# Designing a nanobody against a bacterial DUF2185 protein

The target, a bacterial DUF2185 domain-containing protein or one domain of it: MEENKLIPFTDAPDTAVITCCHVTDDGAPVLYVSHDEDDGMWQFLCGGEHSEDEARIVSLRYIYELDHSVGLLKDMPCGSYAERESPAEEWIVNG

The starting binder, a 122-residue nanobody: QVQLQESGGGLVQAGGSLRLSCAASGTIDSSYLMGWYRQAPGKEREFVATIFWDIYTRYADSVKGRFTISRDNAKNTVYLQMNSLKPEDTAVYYCAVVEFEGERFRRKPSYWGQGTQVTVSS

A model of the two together, with the target as the first chain:
Amino acid sequence: MEENKLIPFTDAPDTAVITCCHVTDDGAPVLYVSHDEDDGMWQFLCGGEHSEDEARIVSLRYIYELDHSVGLLKDMPCGSYAERESPAEEWIVNG
Amino acid sequence: QVQLQESGGGLVQAGGSLRLSCAASGTIDSSYLMGWYRQAPGKEREFVATIFWDIYTRYADSVKGRFTISRDNAKNTVYLQMNSLKPEDTAVYYCAVVEFEGERFRRKPSYWGQGTQVTVSS
Repeated sequence: MEENKLIPFTDAPDTAVITCCHVTDDGAPVLYVSHDEDDGMWQFLCGGEHSEDEARIVSLRYIYELDHSVGLLKDMPCGSYAERESPAEEWIVNG
Repeated sequence: QVQLQESGGGLVQAGGSLRLSCAASGTIDSSYLMGWYRQAPGKEREFVATIFWDIYTRYADSVKGRFTISRDNAKNTVYLQMNSLKPEDTAVYYCAVVEFEGERFRRKPSYWGQGTQVTVSS
């Protein structure tokens, strides 16, 4: 179905986004999401501390298929971020 | 160290097209994020487009649908195809390697080329 190729974000599914190796390699949940002001980049991170070499670039589709709950943040403006303590908690959006 | 050299700029009428090239010298890991930025007179340098490998791209809203970033990893070269050019696209265009800084992966463009002038006349 065409809906399987669509994601709730306005960005195209093959858009570059940033995550961390903890999410891609270690099964960590996404606990921190930002929509960055300078370049409009989306980040989907484990919420812990990182070193620069732990960054990973993936498609927006990859993240959405990993965790549909990030779609709730589709309208989050540039310069804002959201956090949650666990996948069972609601997102708290901060601007 | 990486050195970048832009080429392909010039004077073009509105509605026209240009293709910019960014040749890299030295060893670049093909997994590096590469980007184009531009600076108009009296303005700050601003993001235009970025590419990861030859697949994942991102564009500034002002250029979406008109500009296409691409990469030839065998030639160690990044391109910017600029179509439907407008006078507001007039700027010096810079190529950069985009590194990450800090635990929140701030994008740090570095190893800037010398820039290439694009002038779009009406």

The site combines hydrophobic target strand residues (A16, I18, M41, L45, A55, I57) with acidic neighbors such as D11, D36, D39, E49 and E52. The nanobody approaches mainly through its CDR2 and CDR3 loops. Numbering is sequential along each chain rather than following an antibody scheme.

All structures and binding effects here are computed, and none has been checked by experiment. Each round modifies the baseline, meaning the best design so far.

## Round 1

The substitution is E to S at position 103 in CDR3. The glutamate rests on target H50 and hydrogen-bonds to it through the backbone, while sitting near target E49.

Predicted affinity is higher, so S103 joins the baseline. Serine hydrogen-bonds to E49 and adds a bond to the H50 backbone, probably replacing charge repulsion with a favorable polar fit. Elsewhere, binder K64 gains a salt bridge to target D11.

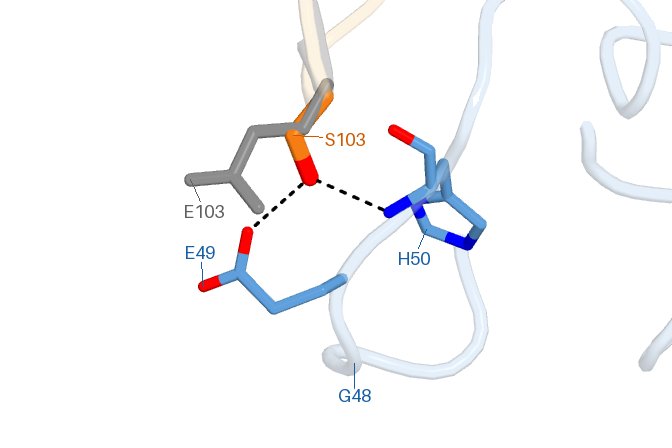
E to S at position 103 near G48, E49 and H50, with the old side chain gray, the new one orange and target residues blue. Each close-up shows one of several predicted models, with close polar atoms joined by dashes; the text counts only contacts that most of the models share.

## Round 2

In CDR2, R becomes H at position 58. The arginine forms a salt bridge with target D11, contacts T15, G40 and M41, and bonds to the G40 backbone.

The variant is predicted to bind better and becomes the baseline. Histidine gives up the salt bridge but lies against M41 and hydrogen-bonds to the D39 and M41 backbones. Binder F52 also reaches target A16 and M41. A compact polar ring may fit here better than a long cation.

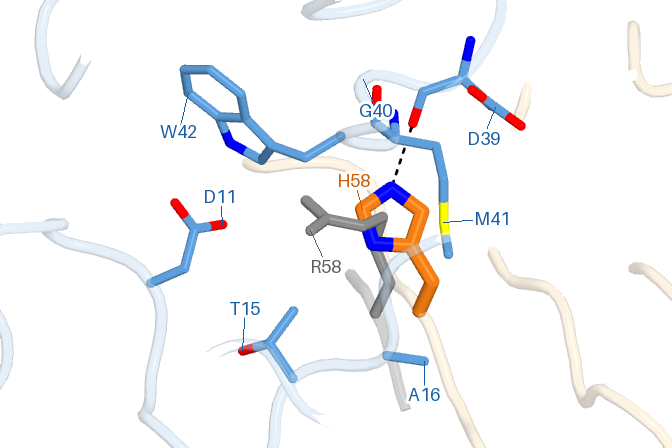
R to H at position 58, with target D11, D39, G40 and M41.

## Round 3

This round tries S to I at position 103, where serine hydrogen-bonds to target E49 and H50.

The result is a predicted loss, and serine stays. Isoleucine touches E49 and keeps its own backbone bond to H50, but has no hydroxyl. Losing side-chain hydrogen bonds likely explains the cost.

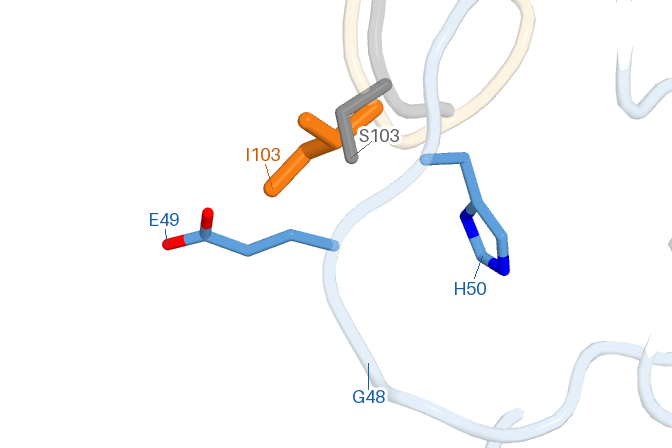
S to I at position 103, beside target E49 and H50.

## Round 4

Next is F to L at position 105 in CDR3. The phenylalanine nestles among target I18, C20, L45, H50, E52, E54 and A55.

Predicted affinity is about the same, so F105 remains. Leucine retains only H50 and A55, while binder R104 gains a salt bridge to target E83. The contacts do not clearly explain why so much packing can go at no apparent cost.

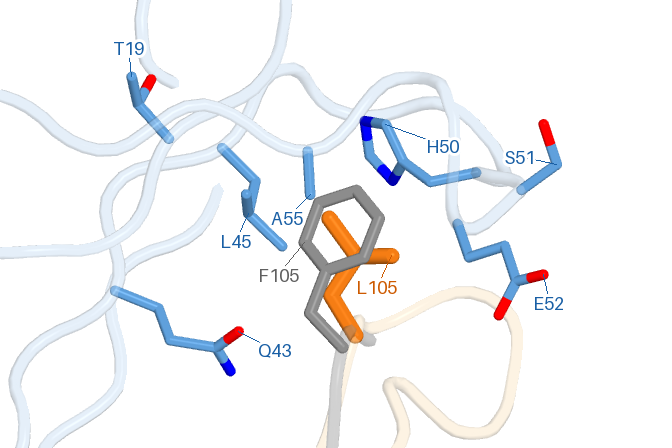
F to L at position 105, with target L45, H50 and A55.

## Round 5

The substitution is F to M at position 105, replacing the ring that spans the target pocket from I18 to H50.

This design is predicted to bind worse and is dropped. Methionine reaches L45, H50, E54 and A55 but misses I18, C20 and E52. Since leucine is tolerated with less contact, flexibility or shape may matter more than coverage alone.

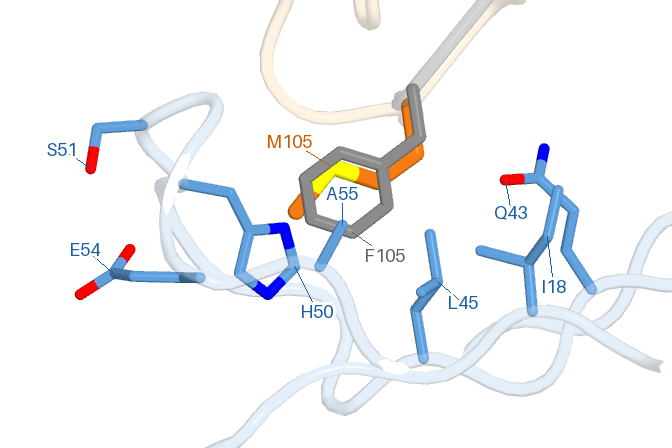
F to M at position 105, with target L45, H50, E54 and A55.

## Round 6

Here F becomes Q at position 105, where the ring contacts target I18, C20 and L45, among others.

A large predicted loss leaves the baseline unchanged. Glutamine touches L45, H50 and A55 and hydrogen-bonds to the S51 backbone. That bond probably cannot repay the cost of placing an amide in a partly hydrophobic pocket.

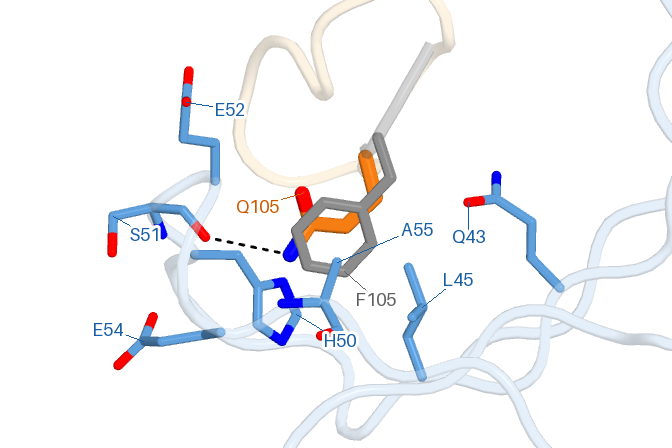
Target L45, H50, S51 and A55 around the F to Q substitution at position 105.

## Round 7

The change is F to P at position 105, again removing the ring from the target pocket around L45 and A55.

Predicted affinity is far lower, and F105 stays. The model cannot place this variant reliably, so its contacts are unknown. Proline may both leave the pocket empty and distort CDR3.

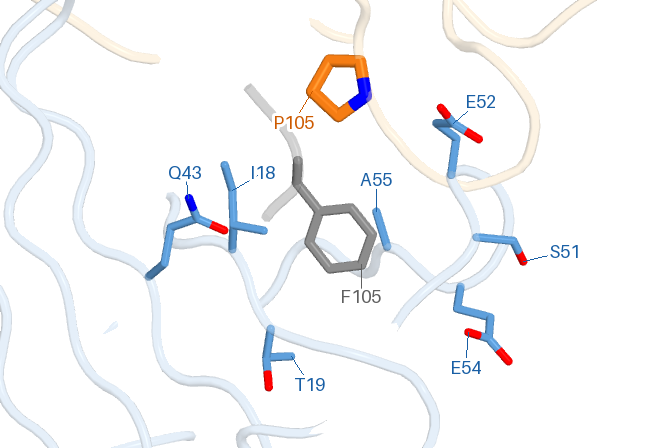
F to P at position 105 near target I18, E52 and A55, with the variant overlaid on the baseline pose.

## Round 8

Also in CDR3, F becomes H at position 100. This phenylalanine lies against target I18, E52 and A55.

The variant is predicted to bind far worse and is discarded. No dependable binding arrangement emerges. A polar ring plausibly suits the nonpolar I18 and A55 surface poorly.

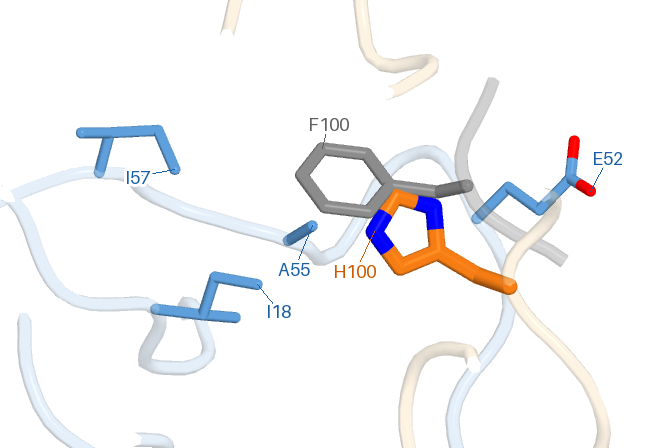
F to H at position 100, with target I18, E52, A55 and I57.

## Round 9

This round makes H to N at position 58. Histidine contacts target M41 and bonds to the D39 and M41 backbones.

Predicted affinity falls, so H58 is kept. Asparagine still touches M41 but bonds to the A16 backbone instead, and binder F52 loses contact with A16 and M41. The smaller amide apparently cannot reproduce the ring's fit.

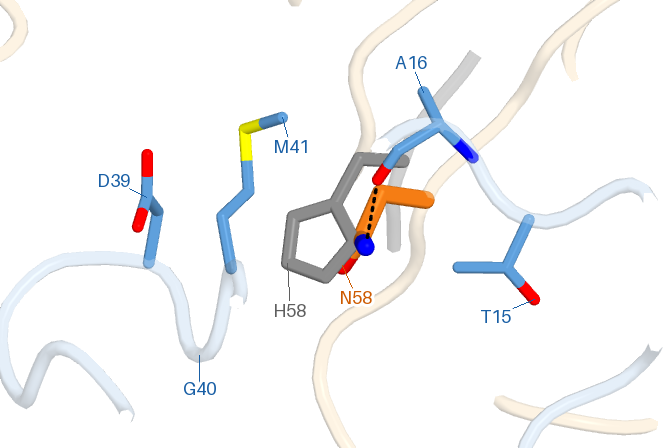
H to N at position 58, with target A16, D39 and M41.

## Round 10

The substitution is E to N at position 101, a CDR3 residue that only grazes target E52.

Predicted binding is essentially unchanged, and E101 stays. Asparagine is just as peripheral. Removing a negative charge probably does little when the residue is so loosely engaged.

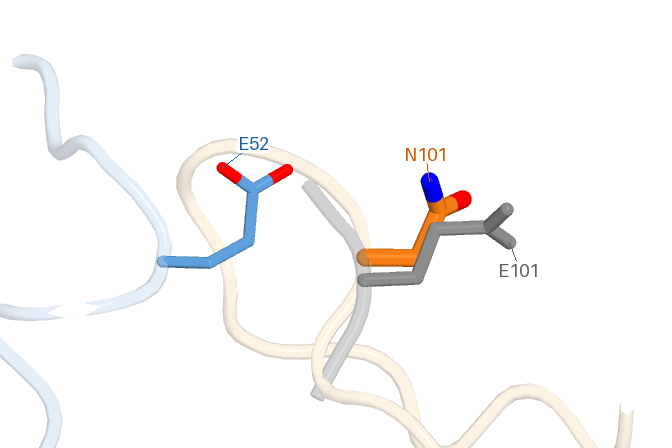
E to N at position 101, near target E52.

## Round 11

Now F becomes P at position 100, where the ring covers target I18, E52 and A55.

The predicted loss is large, so phenylalanine remains. The modeled placement is too uncertain to assign contacts. Proline's backbone constraint may disrupt the loop, beyond any effect of its smaller size.

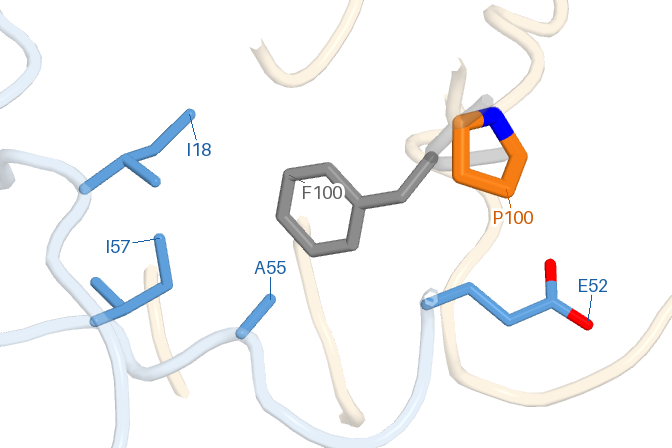
F to P at position 100, beside target I18, E52 and A55.

## Round 12

The substitution is F to I at position 105, whose ring contacts the target pocket including C20 and L45.

The design is predicted to bind worse and is set aside. Isoleucine touches only I18, H50 and A55. Its isomer leucine is tolerated, which suggests that branching next to the backbone is awkward here.

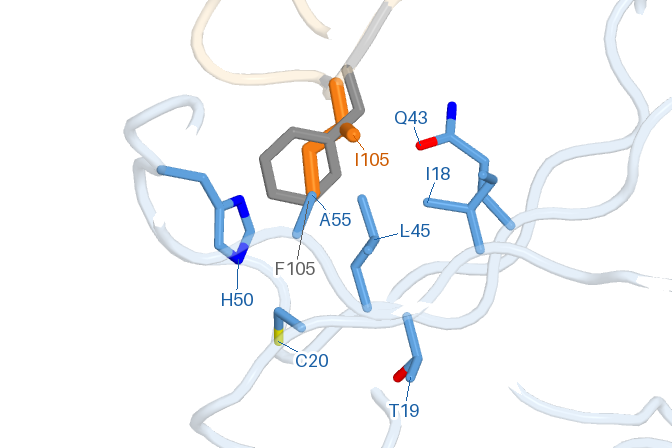
F to I at position 105, with target I18, L45, H50 and A55.

## Round 13

In CDR2, Y becomes E at position 56. The tyrosine lies across target A16, I57 and V58.

This is a predicted gain, and E56 enters the baseline. Glutamate touches only I57. Binder H58 now leans on target D39 but loses its M41 backbone bond, and binder K64 loses its salt bridge. These contacts do not explain the improvement, though tyrosine may be too bulky.

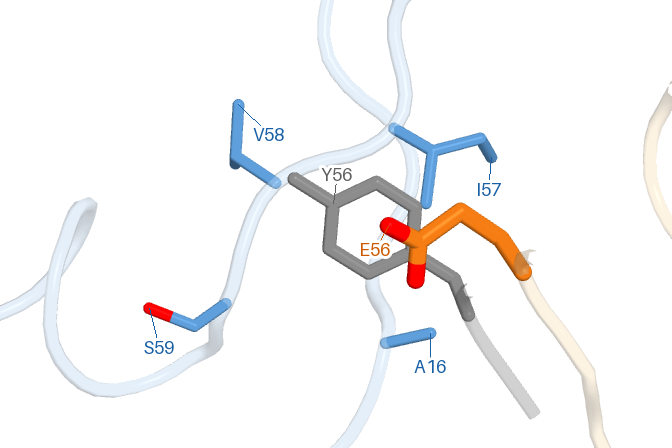
Y to E at position 56, with target A16, I57, V58 and S59.

## Round 14

Next is R to T at position 106, a CDR3 residue without persistent target contact.

Predicted affinity holds level, and R106 is retained. Threonine makes no lasting contact either, consistent with a side chain that contributes little to the interface.

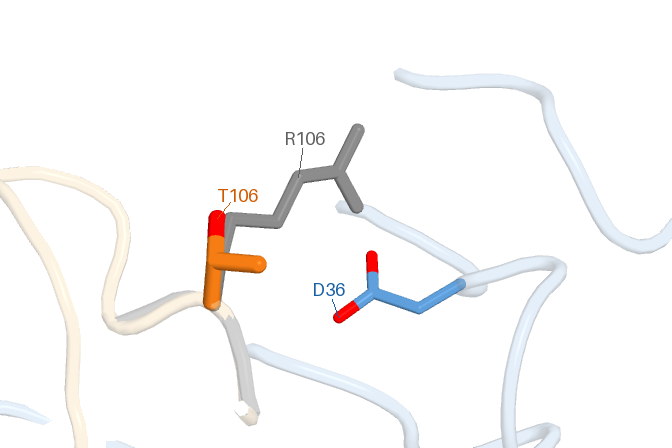
R to T at position 106, with target D36.

## Round 15

This round tries H to K at position 58. Histidine currently contacts target D39 and M41 and bonds to the D39 backbone.

The variant is predicted to bind far worse, so histidine stays. Lysine forms a salt bridge with D11, bonds to the G40 backbone and touches D39, G40 and M41. However, binder W53 and E56 lose target I57, and binder F52 loses M41. As with arginine, reaching D11 seems less valuable than the ring's local fit.

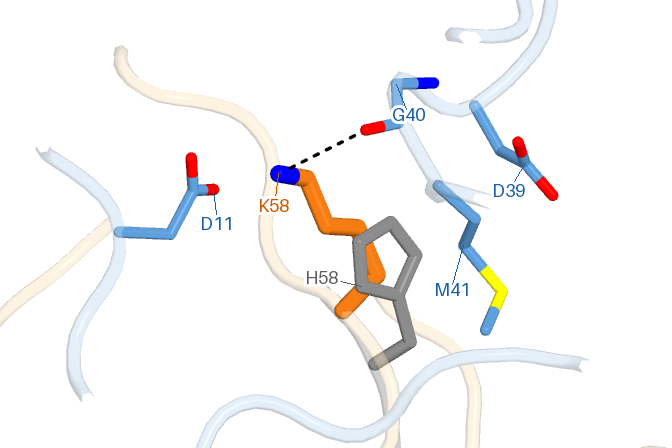
H to K at position 58, with target D11, D39, G40 and M41.

## Round 16

Here F becomes H at position 105, exchanging the ring that contacts target I18, L45 and their neighbors.

Predicted affinity drops sharply, and F105 is kept. Histidine touches H50 and A55 and bonds to the S51 backbone, while binder S103 loses hydrogen bonds to target E49 and H50. The parallel with glutamine suggests that aromaticity cannot compensate for polarity here.

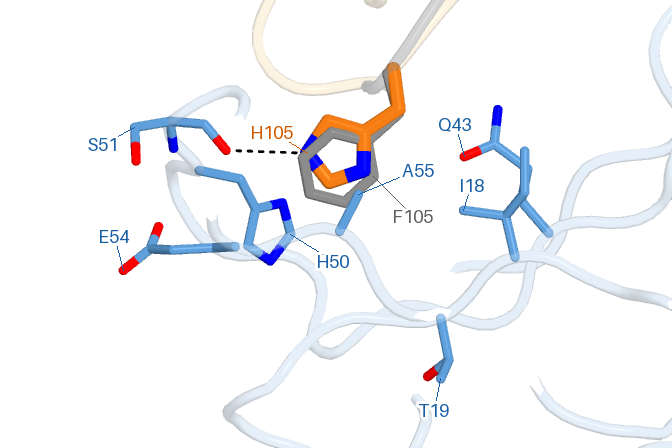
F to H at position 105, with target H50, S51 and A55.

## Round 17

Two CDR2 substitutions come together: F to Y at position 52 and E to L at position 56. Binder F52 contacts target M41 and I57, while E56 touches only I57.

The pair is predicted to bind better, and both are carried forward. Y52 keeps I57, and L56 spreads across target D14, A16, I57, V58 and S59. Binder T50 now touches target M41, and binder T57 makes a backbone hydrogen bond with A16. Leucine plausibly suits this largely nonpolar patch, but neither substitution can be credited separately.

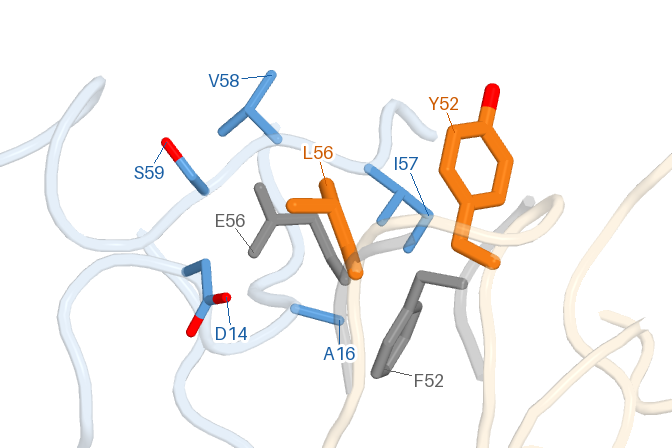
F to Y at position 52 and E to L at position 56 near target A16, I57 and V58, with the old binder overlaid on the new pose.

## Round 18

In CDR3, R becomes S at position 104. The arginine rests against and hydrogen-bonds to target Y32, while its backbone bonds to Q43.

There is no clear predicted change, so R104 stays. Serine loses Y32 but preserves the Q43 bond, suggesting that the backbone matters more than the side chain here.

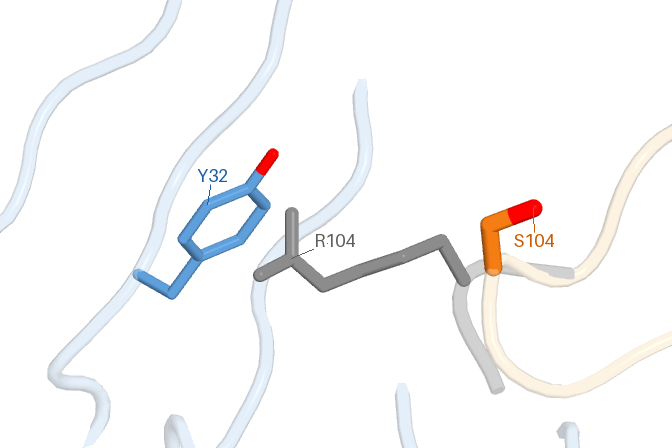
R to S at position 104, beside target Y32.

## Round 19

This round pairs F to V at position 100 with R to L at position 104. Binder F100 contacts target I18, A55 and I57, and R104 engages Y32 and Q43.

Predicted affinity is comparable, and neither substitution is adopted. Valine only brushes the target, while leucine keeps just the Q43 backbone bond. Position 100 may therefore accept a smaller nonpolar residue, although the paired change prevents a clean conclusion.

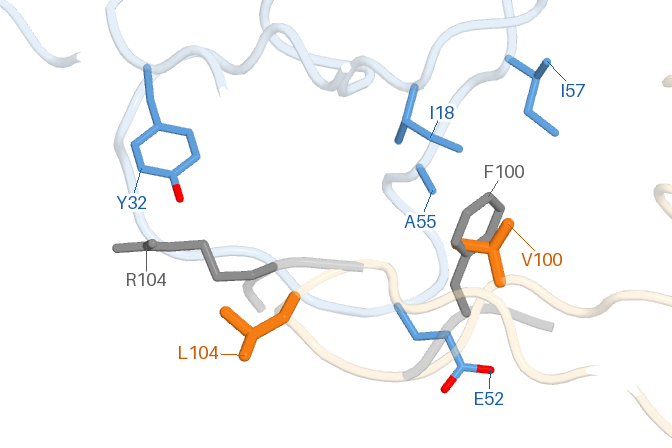
F to V at position 100 and R to L at position 104, with target I18, Y32, A55 and I57.

## The resulting design

The best design comes from round 17: QVQLQESGGGLVQAGGSLRLSCAASGTIDSSYLMGWYRQAPGKEREFVATIYWDILTHYADSVKGRFTISRDNAKNTVYLQMNSLKPEDTAVYYCAVVEFEGSRFRRKPSYWGQGTQVTVSS

It carries Y52, L56, H58 and S103, has a confidently modeled interface, and is predicted to bind far better than the starting nanobody.

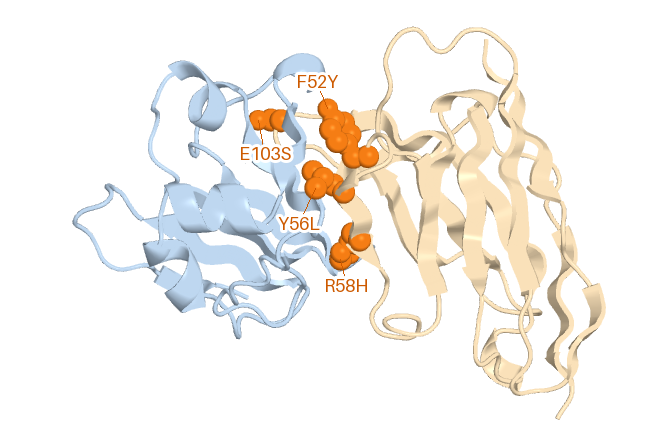
The final complex, with the target pale blue, the binder pale orange and side chains that differ from the start as orange spheres.

## What this target wants

In CDR3, the predictions favor nonpolar anchors: F105 in the target pocket around I18, L45 and A55, and F100 beside it. Leucine is the only tolerated replacement tried at 105. Binder position 103 favors a small, neutral hydrogen-bond donor beside target E49 and H50. Binder R107 forms salt bridges with target D36 and D39, but its importance is untested. Binder positions 101, 104 and 106 appear permissive.

In CDR2, the predictions favor H58 against the target's D39 to M41 backbone, and the Y52 and L56 pair over the strand surface around I57.

They argue against proline or histidine at binder positions 100 and 105, and against glutamine, methionine or isoleucine at 105. Glutamate and isoleucine fare worse than serine at 103, as do asparagine, arginine and lysine compared with histidine at 58. Even on this acidic target, a salt bridge does not guarantee a predicted gain.